Designing a minibinder against a glyoxalase

The target is a glyoxalase from Alphaproteobacteria.

Target sequence: MKLTLHHVNLATDRVGEMAVFYRDVLGLEVPECDVPVLEKERGYSGDVAFVTDGRIQTHLARRDPQAGFRAGQIVNPVASGHIAYRTDDIATFRAHLEAQGIPYSDWGNRAVAGWHQIFFYDPDDNVIEVHQKADGAP

Starting binder sequence: REEALERARRWIARVIEKNGLSPKMVEFFEWFAENHPDLFVEFVSELMAALGAEDDEEAPDISALELVKFLDRFLDEHQ

Here is the predicted structure of the unmutated complex.
Amino acid sequence: MKLTLHHVNLATDRVGEMAVFYRDVLGLEVPECDVPVLEKERGYSGDVAFVTDGRIQTHLARRDPQAGFRAGQIVNPVASGHIAYRTDDIATFRAHLEAQGIPYSDWGNRAVAGWHQIFFYDPDDNVIEVHQKADGAP
Amino acid sequence: REEALERARRWIARVIEKNGLSPKMVEFFEWFAENHPDLFVEFVSELMAALGAEDDEEAPDISALELVKFLDRFLDEHQ
């Protein structure tokens, strides 16, 4: 269950304006590959803009305080954003959270096609994502 | 019903206080009861039954992990 930082998610009511800011002021680029494919019919239908520094992505996601409730999962990744790590073994990581008694929501592929995402809180209620990507998915 | 909702609110408040649930979970349950009261009452009833609890007794022990798993399952099944 090795973890590598994959992206930062920033929730926003101004996706287009944020995208312009991150490109023009920060000089980040639109990713040429590995762009996540959003699933928009299983709880979260908001737009997401993607930018990158070539290693790490920033996801500029439409804020949706009710996405968790509609997805049937209490931990909501697009209310206040989150930091996300990628693993090669999500099942082992999930078991580790359970062994530590850490509550989490298992979103599966409800938000990103071909990913298995879980979300949980750190001690100060920031949202953390850990996900595994299926081979061949972006 | 208003009486059932008020009983459910009080019971879940005792569970929250006894088990030290996070502010985010408190906030969620308050939102849940306010915005989906009938479903909230049903949730509390199912949780009480699962825990073998009665309204007028000391609040049961439940870990935050177990409570969130129960809640996520409940919400998923009622979508």

Every structure and outcome here reflects a computed view of the interface, rather than a measurement at the bench.

We begin with the binder mutant His36Phe + Leu65Trp. His36, in a loop, rests against the target's Phe69, while Leu65, on helix 4, lies across the target's Glu98, Gly101, Pro103 and Tyr104. Predicted affinity is lower, so we keep the starting design. The mutant has no reliable placement on the target. Tryptophan may be too bulky here, but we cannot separate the two edits.

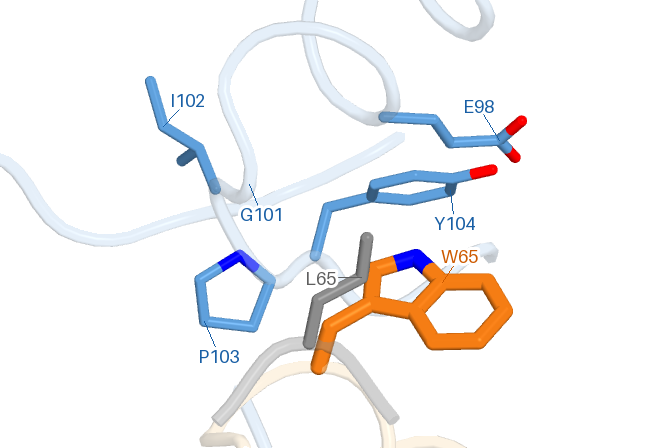
Leu65Trp, with the old side chain in gray, the new one in orange, and target residues Glu98 and Gly101 through Tyr104 in blue. Only one of the repeated predictions is pictured each time, with dashes for its possible hydrogen bonds; the description keeps to bonds found in a majority of the models.

Next is Lys69Arg, on helix 4, where the lysine forms a salt bridge with the target's Glu98. This mutant comes out behind the starting design in the prediction. Its position is uncertain, leaving no contacts to interpret. Since the positive charge is preserved, arginine's larger, flatter end may be the difficulty.

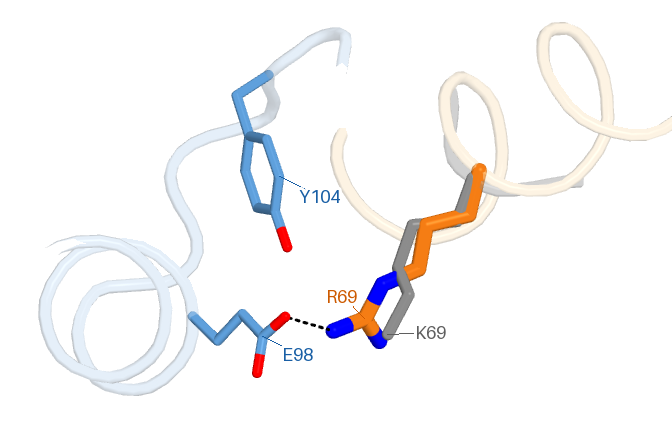
Lys69Arg beside the target's Glu98 and Tyr104.

On helix 2, Phe32Trp enlarges a ring that leans on the target's Phe69. Predicted affinity is essentially unchanged, and we keep phenylalanine. Tryptophan meets the same target residue, which suggests that either aromatic side chain serves and the extra surface adds little.

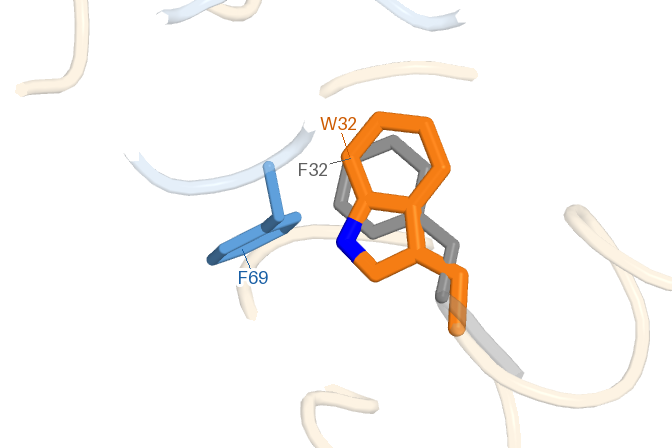
Phe32Trp with the target's Phe69.

Now consider Phe28Val + His36Asp. Phe28, on helix 2, touches the target's Phe69 and Ile74, and His36 touches that same Phe69. The pair falls behind the starting design in the prediction, and no dependable complex emerges. Shrinking a ring and placing a charge beside a hydrophobic patch could each be costly.

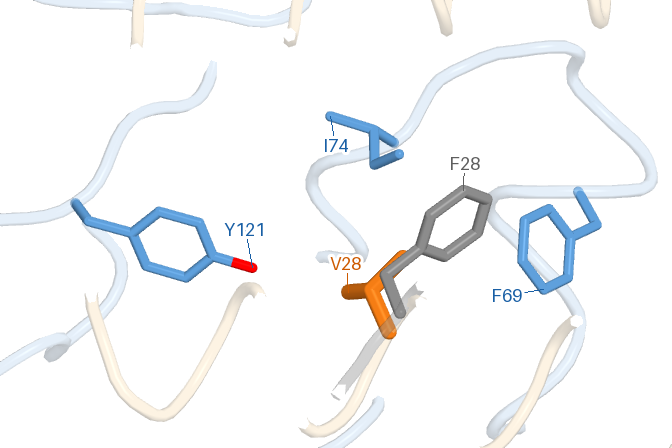
Phe28Val with target residues Phe69, Ile74 and Tyr121.

With Phe32Ala, we return to the binder's ring at position 32, against the target's Phe69, and cut it back to a methyl group. The result is lower predicted affinity, with no settled binding arrangement. Taken with the tryptophan mutant, this suggests that the position needs enough hydrophobic bulk to reach the target's ring.

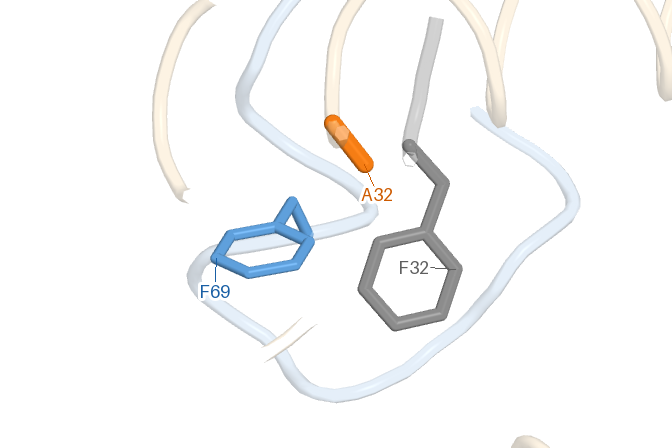
Phe32Ala with the target's Phe69.

Leu65Ser + Leu71Phe changes two leucines on helix 4. Leu65 covers the target's Glu98, Gly101, Pro103 and Tyr104, and Leu71 meets its Ile74. In the prediction, this mutant comes out behind the starting design. It cannot be placed with confidence. Serine offers less nonpolar surface and phenylalanine may crowd its neighbors, so either edit could be responsible.

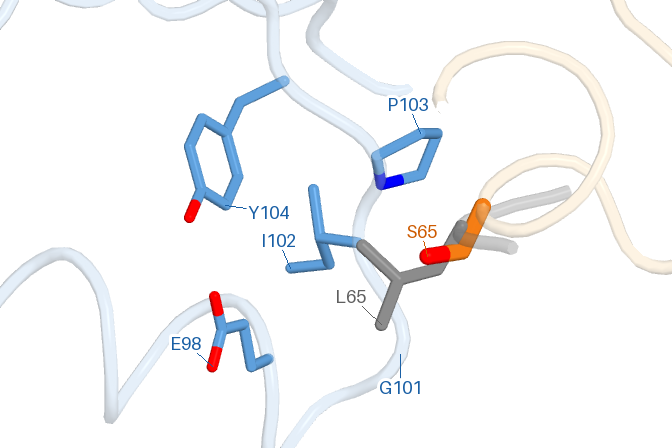
Leu65Ser with the target's Glu98 and Gly101 through Tyr104.

Ala64Gly removes a methyl group on helix 4 that sits against the target's Pro103. The mutant comes out about level in the prediction, and alanine stays. Glycine only grazes the proline, so that small contact probably contributes little.

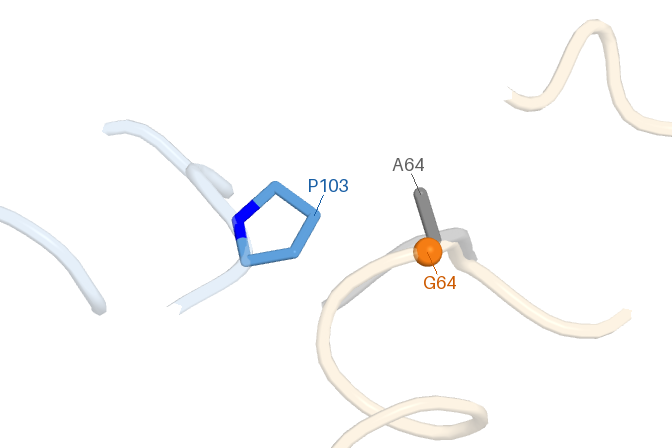
Ala64Gly near the target's Pro103.

Further along helix 4 comes Asp72Gln. The aspartate lies against the target's Gln73 and hydrogen bonds to its Ser105 and the backbone of its Ile74. Predicted affinity is much higher, and this becomes the best design so far.

The glutamine keeps the Ile74 bond and gives up the one to Ser105, while adding hydrogen bonds to the target's Gln73 and Gly72 backbone. Elsewhere, the binder's Met25 gains contact with the target's Pro103 and Tyr121, and the binder's Leu65 leaves that proline. A likely explanation is that glutamine reaches farther and can both donate and accept hydrogen bonds, whereas aspartate only accepts. That suits a target loop with exposed backbone groups.

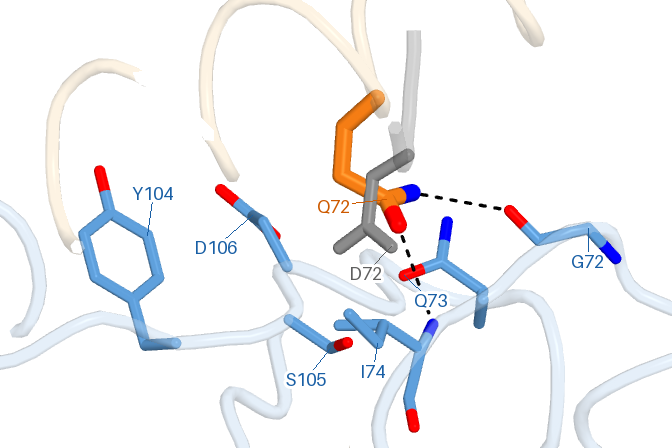
Asp72Gln among target residues Gly72, Gln73, Ile74, Tyr104, Ser105 and Asp106.

Carrying Gln72 forward, we come to Leu75Val. In this design the leucine, on helix 4, rests on the target's Gly72. The mutant lands far behind in the prediction, without a trustworthy placement. Valine is shorter and branches next to the backbone, so it may both reach less well and weaken the helix.

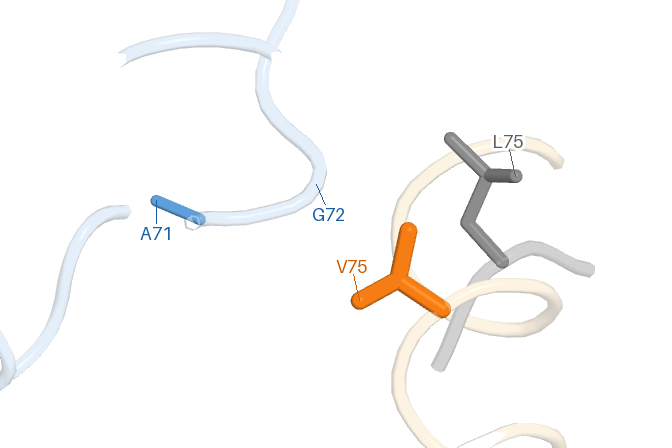
Leu75Val beside the target's Ala71 and Gly72.

Pro23Arg replaces a proline at the start of helix 2 that just brushes the target's Asp125. Predicted affinity is far lower than for the best design so far. No convincing complex appears, although we might have imagined a salt bridge to the aspartate. Perhaps proline's rigidity helps set up the helix, but the contacts do not explain the loss.

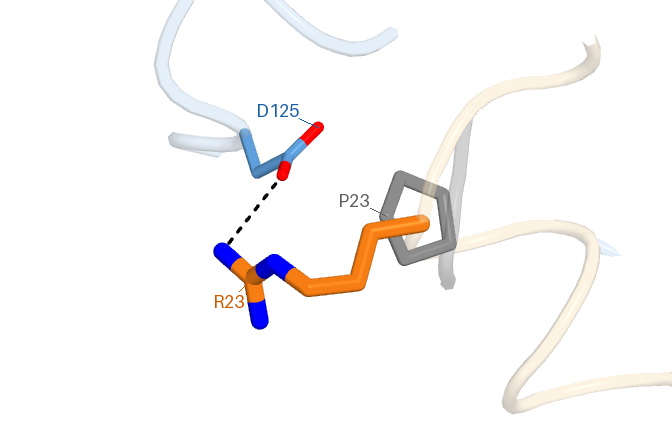
Pro23Arg near the target's Asp125.

In Met25Val + Leu71Ile, both binder positions face the target's Ile74, and Met25, on helix 2, also reaches its Pro103 and Tyr121. The prediction puts this mutant far behind, and leaves its orientation unresolved. Both replacements are hydrophobic, so reach, shape or helix stability probably matters, though we cannot say at which position.

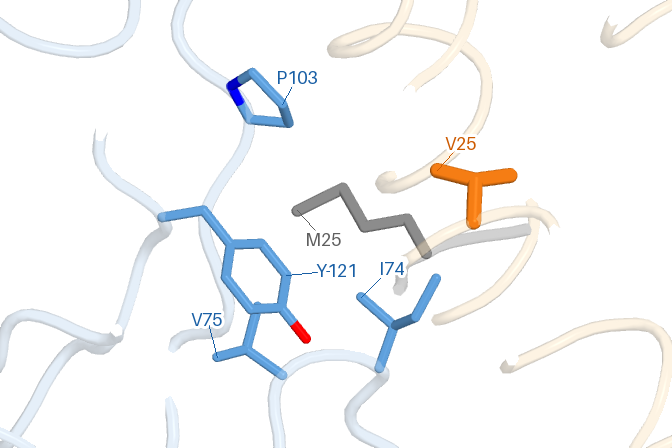
Met25Val with target residues Ile74, Val75, Pro103 and Tyr121.

Lys69Gln puts a neutral amide in place of the binder lysine that pairs with the target's Glu98. It comes out ahead in the prediction and joins Gln72 in the best design so far. The salt bridge is gone, and Gln69 only skims the target's Glu98 and Tyr104. However, the binder's Gln72 now nestles against the target's Ser105 and hydrogen bonds to it and to the Tyr104 backbone. The benefit may therefore be indirect: a smaller, uncharged residue could let helix 4 settle in a way that lysine and arginine do not.

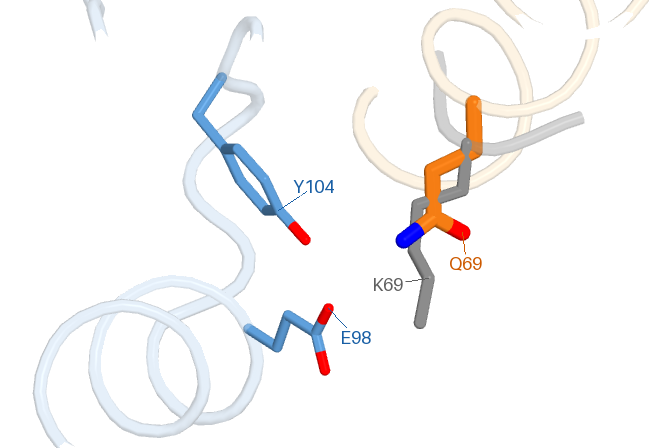
Lys69Gln beside the target's Glu98 and Tyr104.

Met25Gln changes the binder methionine lying among the target's Ile74, Pro103 and Tyr121. Here predicted affinity is much lower, and methionine stays. Glutamine retains only a glancing contact with Pro103. The binder's Ser22 gains a hydrogen bond to the target's Asp125, and its Gln72 presses against the target's Ile74, but these do not compensate. Since glutamine is about as long as methionine, its polarity is the likely problem in this hydrophobic patch.

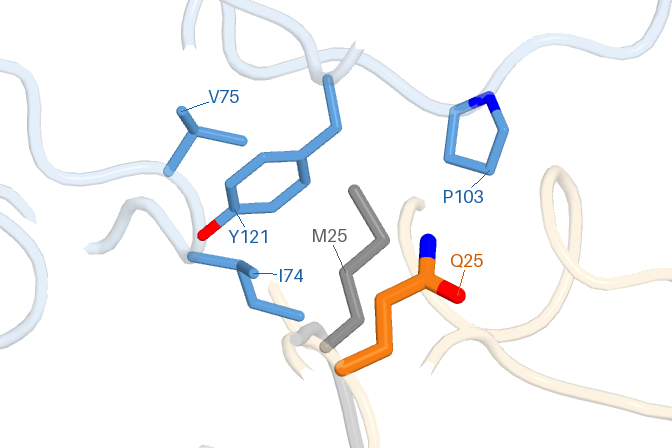
Met25Gln with target residues Ile74, Val75, Pro103 and Tyr121.

Leu75Val now appears in the design carrying Gln69 and Gln72, where the leucine touches both Phe69 and Gly72 of the target. Once again it comes out far behind in the prediction, with no clear binding position. The same result in two backgrounds supports the idea that leucine's reach or helix preference matters.

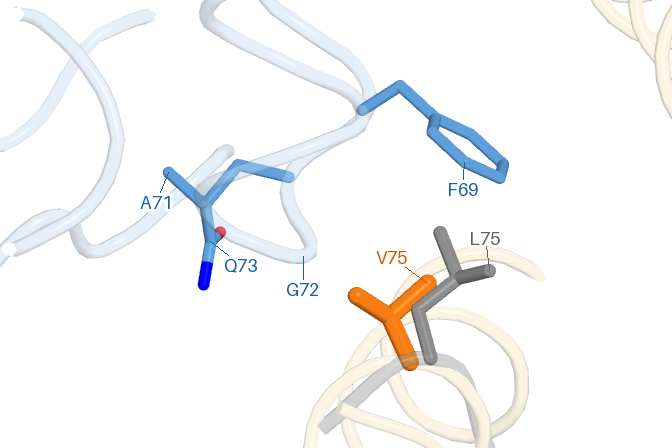
Leu75Val, laid onto the earlier design's pose, with the target's Phe69, Ala71, Gly72 and Gln73.

Ser22Gln + Asp76Ala alters two separate parts of the binder. Ser22, in the loop before helix 2, scarcely reaches the target's Tyr121 and Asp125, while Asp76, on helix 4, makes a salt bridge with its Arg110. Predicted affinity is higher, and both edits are carried forward. Gln22 lies against the target's Tyr121 and hydrogen bonds to its Asp122 backbone, while Ala76 makes no consistent contact. Glutamine's longer reach may outweigh the lost salt bridge, or alanine may steady the helix; neither edit is tested alone.

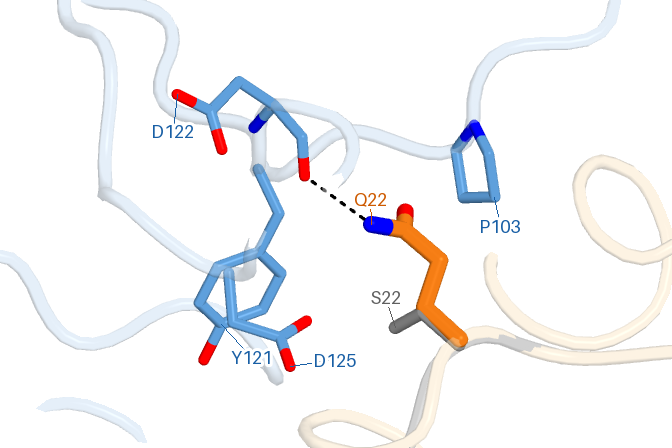
Ser22Gln with the target's Pro103, Tyr121, Asp122 and Asp125.

Leu65Ala + Leu71Pro returns to helix 4, where Leu65 now touches the target's Glu98, Gly101 and Tyr104, and Leu71 its Ile74. Against the best design so far, predicted affinity is far lower, and neither edit is kept. Ala65 loses the leucine's contacts and only grazes the target's Pro103. Pro71 still meets Ile74, and the binder's Pro23 and Gln72 gain packing against the target's Asp125 and Ile74, respectively. Lost surface at position 65 and proline's tendency to disrupt a helix are both plausible causes.

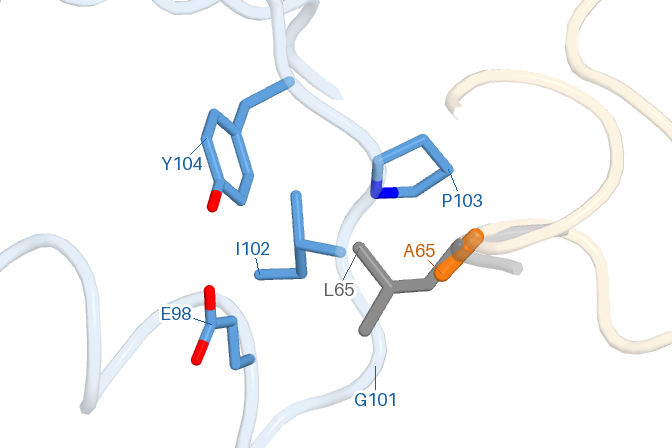
Leu65Ala with the target's Glu98 and Gly101 through Tyr104.

The best design overall is therefore Ser22Gln + Lys69Gln + Asp72Gln + Asp76Ala. Its predicted affinity is much higher than the starting design's, and its interface is modelled with confidence.

Final binder sequence: REEALERARRWIARVIEKNGLQPKMVEFFEWFAENHPDLFVEFVSELMAALGAEDDEEAPDISALELVQFLQRFLAEHQ

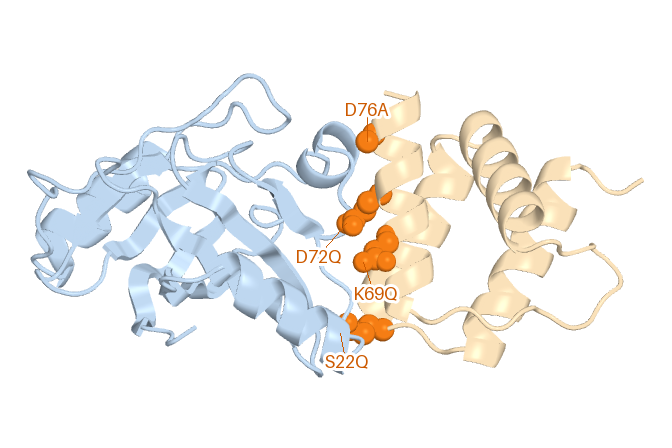
The whole final complex, with the target in pale blue, the binder in pale orange, and side chains that differ from the start as orange spheres.

So what does this target want from a binder? The predictions favor hydrophobic side chains against its Phe69, Ile74, Pro103 and Tyr121. On the binder, that means methionine at 25, an aromatic ring at 32 and leucine at 75. The binder's Phe28, His36, Leu65 and Leu71 also line the interface and look worth keeping, although they are changed only in paired edits.

Around that core, the predictions favor neutral amides on the binder: above all glutamine at 72, bonding to the target's Ser105 and the backbone of its Ile74 and Tyr104, then glutamine at 69, and glutamine at 22 together with alanine at 76. Neither starting salt bridge appears essential. The predictions argue against arginine at binder positions 23 or 69, a polar side chain at 25, a tiny one at 32, valine at 75 and, less certainly, proline within helix 4.